Substitutions in a minibinder directed at a Minwuia histidine phosphatase family protein

The target, a histidine phosphatase family protein from unclassified Minwuia, or possibly one domain of it, had this sequence: MRITMLRHGRTAWNAERRIQGRTDIPLSDTGRQALEGLRLAPAQDAEVWISSPLTRATETARILSGSRPHTTDARLMEMNFGDWEGHTHADLIAADPAGMRRSEARGIHMRPPGGETPAEVATRLLDFLSSREESALVLVSHKGVIRAALARASGWDMTSDPPFAIKWHMAQTFLFDDGRLRIDRLNIPLVAA

The starting design was a 63-residue minibinder: VDDDDDDDDDIDLDRDYSSAADREQRRARDFRRAYRLYRAVARREGEDPKRGRRRFKRLRWLS

A model of the two together, with the target as the first chain:
């Protein structure tokens, strides 16, 4: 199965550097405008589009699919950041620098209080992919989900610098076969519609 | 499309932001304060300063 993953467009909380998680922040006007007139290149497109049910992702899917039908799946939602939601990472570090150092050291097993780990996000993504039978999918999701996919596919445990550079406004592609996720191509630009 | 989207969260710890827009000035101030507090803990824990600075910058990958 070939998977094209897209991150949602910009929100006001992206501009403010606030952690969004499960908080349902919509696209900003600037974020919506930046997506209009863009699409996936044909090689990365598919007939089936599935998004996170969070508004910022469903709006992004509607724009980038050219208003083709899409469905939602809760397993594509952003990582639950629990008590970190609404804060900047600068605020969190200033409030508890030693705690944030410990969280960084846990990598894929770090857990925001009341939230999920990146490892758990990867597990629910693989459960979703295992439930699908399409030869190709387009998924509109979140930075935390794509990051968890990258870690799972590469063996990166998030305790070191990532072994890749990601352009979060571009498409990232994966292959999923026999319960295994692999990176295909990274940083594929969107094209003019 | 914003070509700098992934790096627009990074504050350059060495850059002067005194002429930047108010939001960016506030963001730079908050980020530098967070770095000073983080670095103080890293020193007490005996970490190499270059490694501690890299770890601080990497924390955005966790959020």
């Amino acid at each position: 199965m070939r998977i094209t993953m897209l991150r949602h467009g910009r929100t006001a909380w992206n501009a403010e550097r606030r952690i969004q998680g499960r908080t349902d922040i919509p696209l900003s006007d600037t974020g919506r405008q930046a997506l209009e007139g863009l699409r996936l290149a044909p090689a990365q497109d598919a007939e089936v589009w599935i998004s996170s049910p969070l508004t910022r992702a469903t709006e992004t899917a509607r724009i980038l699919s050219g208003s083709r039908p899409h469905t939602t799946d809760a397993r594509l939602m952003e990582m639950n950041f629990g008590d970190w939601e609404g804060h900047t990472h600068a605020d969190l570090i200033a409030a508890d620098p030693a705690g944030m150092r410990r969280s960084e050291a846990r990598g894929i097993h770090m857990r925001p209080p009341g939230g999920e780990t990146p490892a758990e996000v990867a597990t629910r993504l693989l459960d979703f992919l295992s439930s699908r039978e399409e030869s190709a999918l387009v998924l509109v999701s979140h930075k935390g989900v794509i990051r968890a996919a990258l870690a799972r596919a590469s063996g990166w445990d998030m305790t070191s610098d990532p072994p890749f550079a990601i352009k979060w406004h571009m498409a990232q592609t994966f292959l999923f076969d026999d319960g295994r996720l692999r990176i295909d191509r990274l940083n594929i630009p969107l094209v003019a519609a | 499309v914003d070509d700098d989207d992934d790096d627009d969260d990074d504050i350059d710890l060495d850059r002067d932001y005194s002429s930047a827009a108010d939001r960016e000035q506030r963001r730079a101030r908050d980020f530098r304060r967070a770095y000073r507090l983080y670095r103080a803990v890293a020193r007490r824990e005996g970490e190499d300063p270059k490694r501690g600075r890299r770890r601080f910058k990497r924390l955005r990958w966790l959020s």

The site centred on a helical stretch of the target from His89 to Ala105, where nonpolar Ile93, Ala94, Pro97 and Met100 lay beside charged Arg101 and Glu104. Nearby target loops supplied Arg17, Phe81, Trp84, Met110 and Asp161. The binder met this surface with two helices and an acidic N-terminal loop.

All structures and binding effects were computed rather than measured. Each mutant was made from the best design so far, called the template, and compared with it. Substitutions were always in the binder.

In the computational screen, Leu37 to Ile, Glu47 to Tyr and Leu62 to Gln together were predicted to weaken binding greatly. Leu37 had rested on target Ala94, Glu47 had formed a salt bridge with target Arg101, and Leu62 had lain against target Glu104 and Met110. The mutant could not be placed reliably, so the lost charge was only one possible cause.

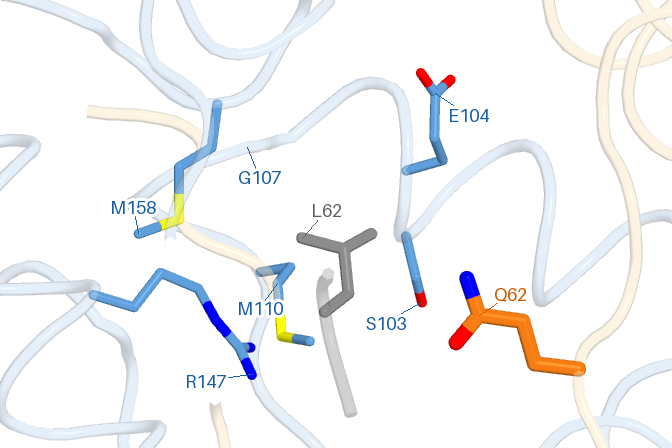
Leu62 to Gln is overlaid on the template pose, with the old side chain in gray, the new in orange, and target residues including Glu104 and Met110 in blue. In every panel, a dashed line is a polar contact in that particular model; the description keeps to bonds found in a majority of the models.

With Arg33 to Phe, Arg58 to His and Leu62 to Ile, the predicted hold on the target loosened sharply, and no dependable complex emerged. Arg33 had only grazed target Ala94, whereas Arg58 had bridged target Glu104 and Asp161. A shorter, mostly neutral histidine would probably serve those acids poorly, although its effect was not isolated.

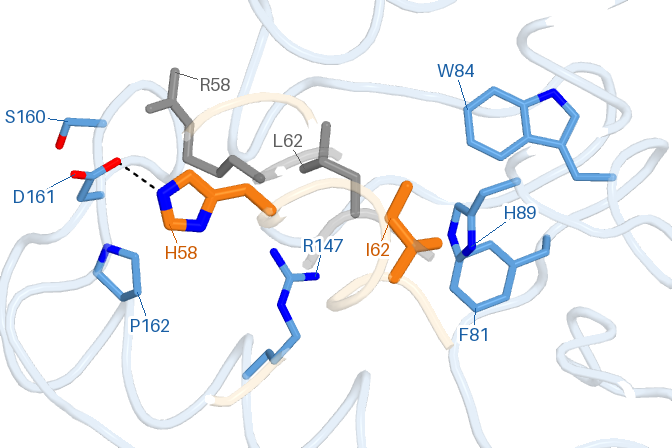
Leu62 to Ile and Arg58 to His are shown with target Phe81, Trp84 and Asp161.

When Tyr38 to Trp was tried, modelled binding rose. Tyrosine, on the first helix, had touched target Ile93 and Arg101. Tryptophan kept both and also reached target Met100 and Glu104, suggesting that its larger ring covered this surface more fully. The mutant became the template.

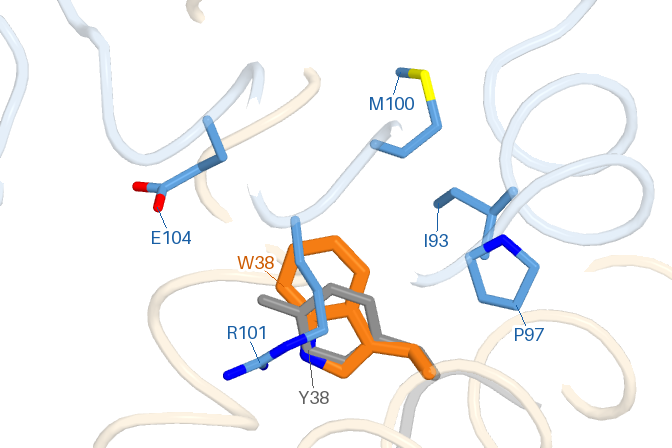
Tyr38 to Trp is shown with target Ile93, Met100, Arg101 and Glu104.

Introduced into the template, Glu47 to Asn greatly weakened predicted binding and left the binder's placement uncertain. The loop glutamate had paired with target Arg101, and a shorter, neutral amide could not preserve that salt bridge. Since nothing else was changed, the pairing appeared important.

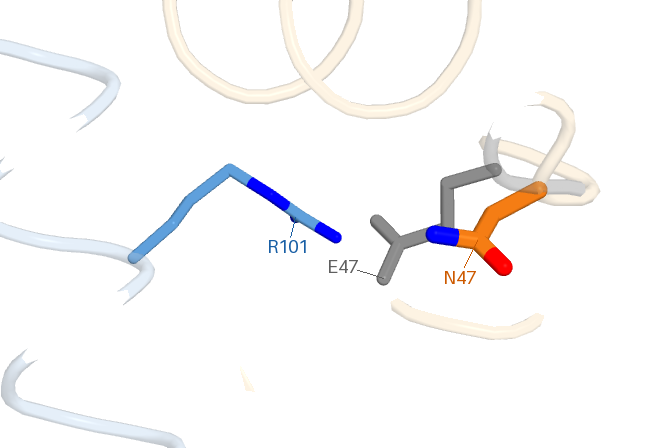
Glu47 to Asn is shown with target Arg101.

The mutant carrying Ile11 to Val, Leu59 to Phe and Arg60 to Leu gained predicted affinity and became the template. On the second helix, Phe59 retained leucine's contacts with target Ile93, Met100 and Glu104 and added packing against target Trp84 and His89, plausible partners for an aromatic ring. Position 60 exchanged a backbone hydrogen bond to target Lys143 for contact with the same histidine, while position 11 had no lasting partner. Elsewhere, binder Glu24 gained a salt bridge to target Arg17. Credit could not be assigned to any one substitution.

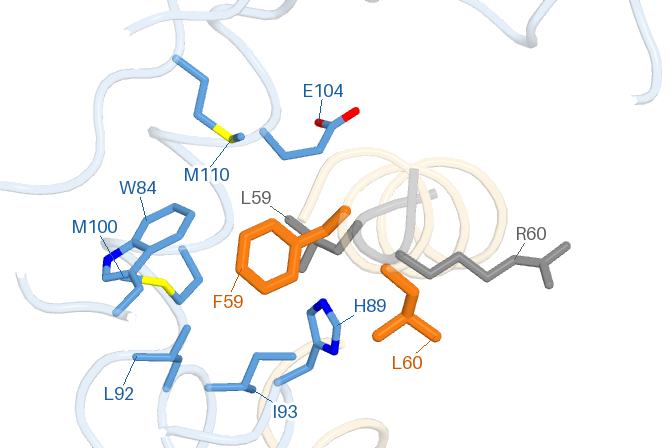
Leu59 to Phe and Arg60 to Leu are shown with target Trp84, His89, Ile93 and Met100.

In the screen, Phe31 to Ile, Arg44 to Glu and Leu60 to Gly were predicted to weaken binding. Ile31 met target Arg17 more closely than phenylalanine had, and position 44 stayed off the interface. Gly60 gave up most of the contact with target His89, and binder Trp61 lost contacts with target Arg147, Trp156 and Trp168. Glycine may have both removed packing and loosened the helix end.

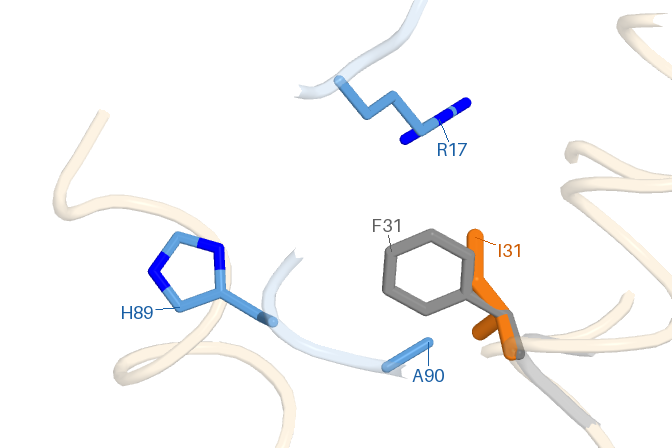
Phe31 to Ile is shown with target Arg17, His89 and Ala90.

With Arg54 to Tyr, the modelled hold on the target became far weaker. Arginine had merely brushed target Asp161 in the template. Tyrosine settled against that aspartate, which lost its salt bridge to binder Arg58. This acidic spot seemed to prefer positive charge to added aromatic contact.

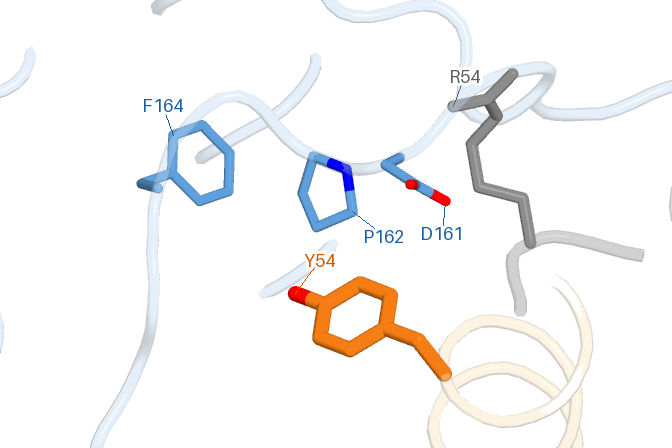
Arg54 to Tyr is shown near target Asp161, Pro162 and Phe164, with the old binder overlaid on the new pose.

When Glu24 to Gln, Leu37 to Gln and Ala42 to Val were tried, computed binding dropped steeply, with no trustworthy arrangement of the pair. Glu24 had paired with target Arg17, Leu37 had covered target Ala94 and Pro97, and Ala42 had skimmed target Arg101. Lost charge, a polar group on a nonpolar patch and crowding near Arg101 were all possible explanations.

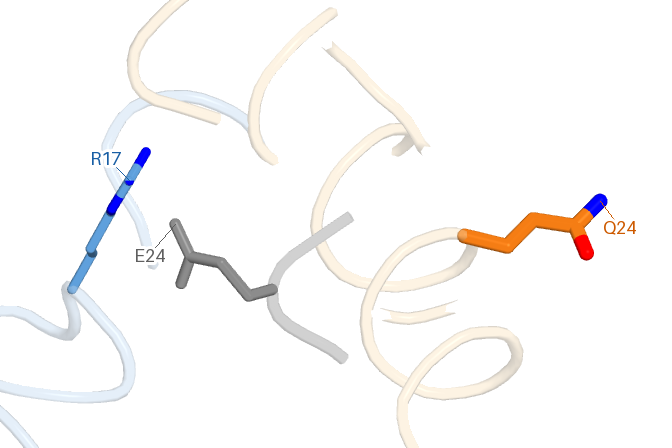
Glu24 to Gln is overlaid on the template pose beside target Arg17.

Built into the template, Asp2 to Glu, Arg53 to Glu and Leu62 to Ile roughly preserved predicted binding and were not retained. Positions 2 and 53 had no persistent target partners, which may explain why even a charge reversal was tolerated. Position 62 traded contact with target Met158 and a backbone hydrogen bond to target Arg147 for packing against target Phe81 and Met110.

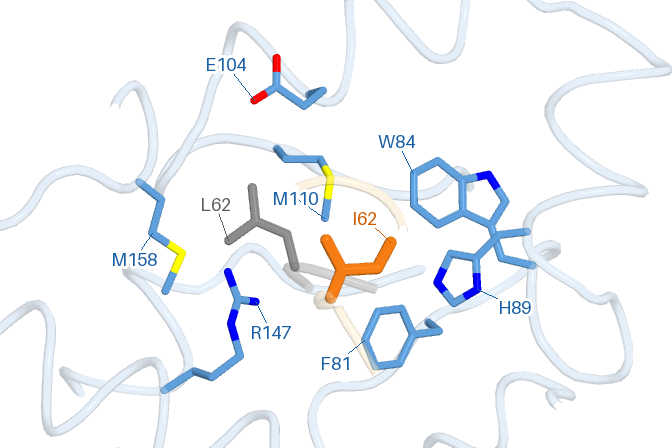
Leu62 to Ile is shown with target Phe81, Met110, Arg147 and Met158.

The mutant combining Arg55 to Gln, Arg58 to Pro and Leu62 to Ala lost much of its predicted affinity and could not be positioned with confidence. Both arginines had formed salt bridges to target Glu104, and Arg58 also to target Asp161. Beyond the loss of these charges, proline may have distorted the second helix, and alanine offered less nonpolar surface than leucine.

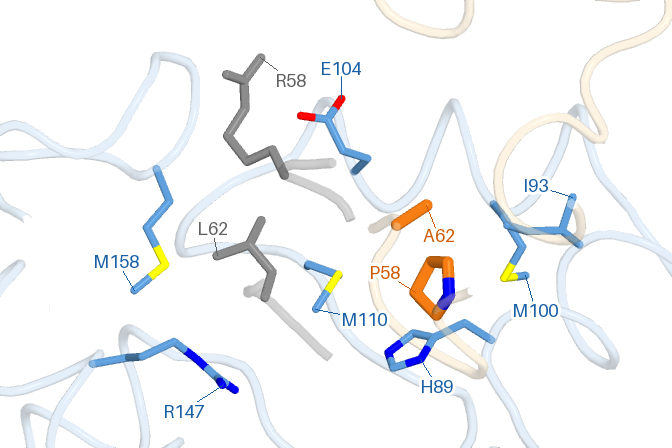
Arg58 to Pro and Leu62 to Ala are overlaid on the template pose near target Glu104, Met110 and Met158.

The screen predicted that Glu47 to Asp, Arg58 to His and Leu62 to Val would weaken binding severely. No reliable structure was available to explain this. Aspartate kept the charge but may have fallen short of target Arg101, while histidine probably could not replace arginine between target Glu104 and Asp161.

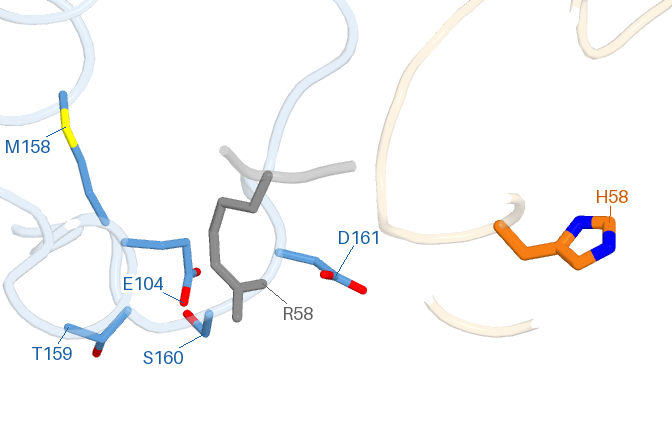
Arg58 to His is overlaid on the template pose near target Glu104, Ser160 and Asp161.

With Ala20 to Leu, the predicted hold was essentially unchanged, and the template stood. Neither side chain engaged the target steadily from this part of the first helix. The salt bridge from binder Glu24 to target Arg17 disappeared, suggesting that it contributed little.

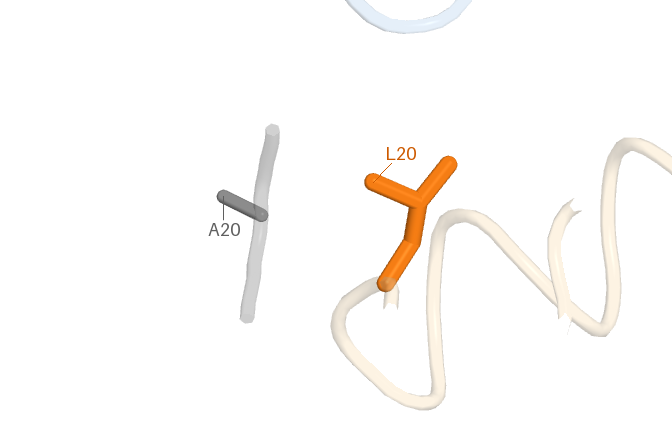
Ala20 to Leu is shown with the old binder overlaid on the new pose and no target residue near enough to draw.

When Leu62 to Ala was tried alone, modelled binding dropped. Alanine kept the backbone hydrogen bond to target Arg147 but no longer reached target Met158, and neighbouring backbone bonds rearranged. A larger nonpolar side chain therefore seemed useful here.

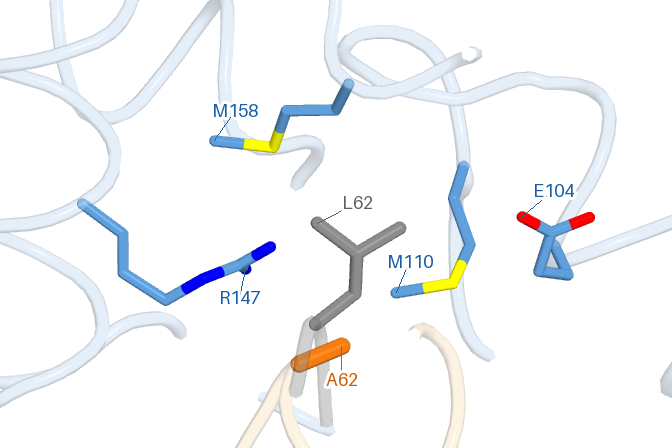
Leu62 to Ala is shown with target Met110, Arg147 and Met158.

Engineered into the template, Arg27 to Ile, Phe31 to Ile and Trp61 to Ala tightened predicted binding, and all were carried forward. Arg27 had placed a positive charge near target Arg17, whereas Ile27 lay against both that arginine and target Glu16, plausibly relieving repulsion. Position 31 remained peripheral. Ala61 surrendered tryptophan's contacts with target Arg147, Trp156 and Trp168 and made a backbone hydrogen bond to target Lys143, while binder Leu62 shifted from target Met158 to Met110. The large ring was dispensable in this combination, though its removal was not shown to be the benefit.

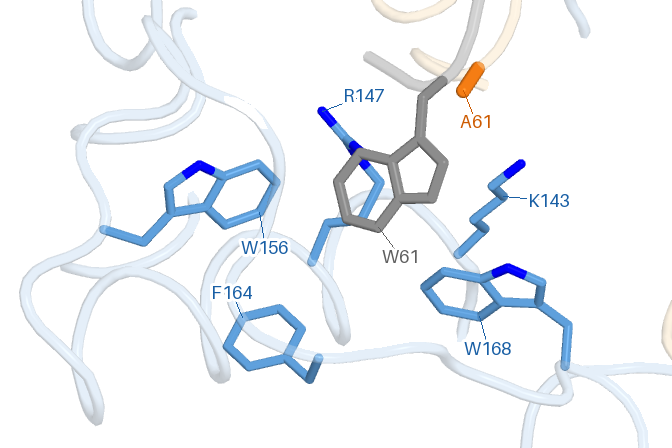
Trp61 to Ala is shown with target Lys143, Arg147, Trp156 and Trp168.

The Leu62 to Ile mutant kept about the same predicted affinity and was not adopted. Isoleucine maintained contact with target Met110, reached target Phe81 and made a backbone hydrogen bond to target Arg147. Binder Ser63 lost its hydrogen bond to target His89, perhaps offsetting those gains.

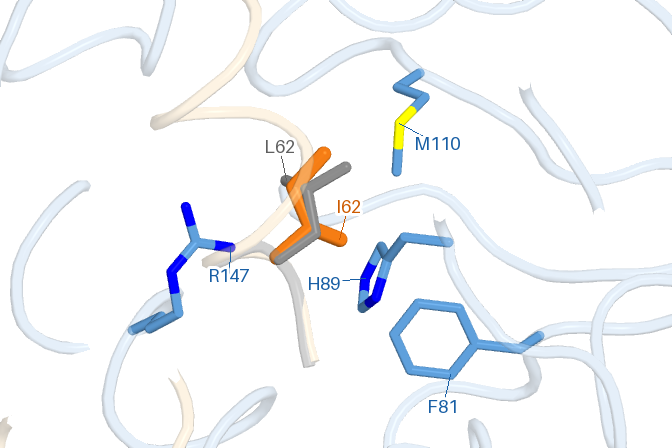
Leu62 to Ile is shown with target Phe81, His89, Met110 and Arg147.

In the screen, Val41 to Ala was predicted to leave binding about unchanged, and the template was kept. Valine had touched target Pro97, Ala98 and Arg101, while alanine reached only the proline. The extra packing apparently added little.

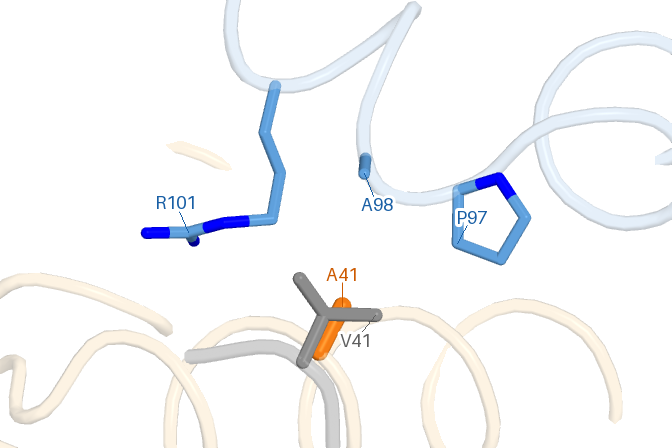
Val41 to Ala is shown with target Pro97, Ala98 and Arg101.

The best design combined Ile11 to Val, Arg27 to Ile, Phe31 to Ile, Tyr38 to Trp, Leu59 to Phe, Arg60 to Leu and Trp61 to Ala. It was predicted to bind far better than the start, through a confidently modelled interface, and had this sequence: VDDDDDDDDDVDLDRDYSSAADREQRIARDIRRAYRLWRAVARREGEDPKRGRRRFKRFLALS

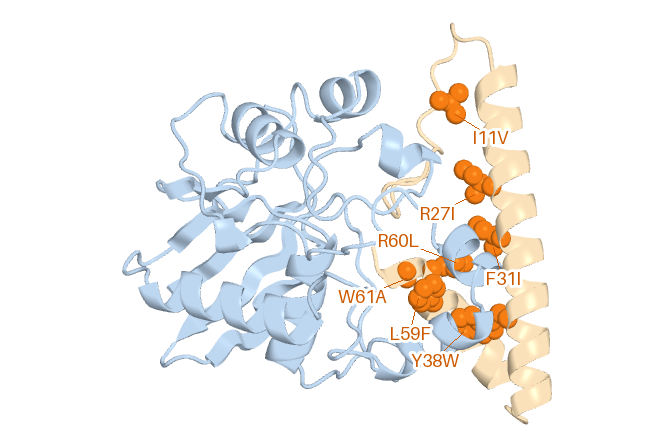
The final complex is shown with the target in pale blue, the binder in pale orange and the side chains that differ from the start as orange spheres.

Overall, the predictions favored a binder that covered the target's Ile93 and Met100 patch with aromatic side chains and matched the surrounding charges. Binder Trp38 had the most direct support, while Phe59 and Leu60 near target His89, and an uncharged Ile27 beside target Arg17, were favored only as parts of combinations. The preferred binder charges were Glu47 facing target Arg101 and arginines at 54, 55 and 58 facing the acidic region of target Glu104 and Asp161, with only 47 and 54 tested singly. Binder position 62 suited leucine or isoleucine, whereas 20 and 41 tolerated a change in size. The predictions argued against neutralizing those charges or trimming position 62 to alanine and, less directly, against a polar residue at 37 or proline or glycine in the second helix.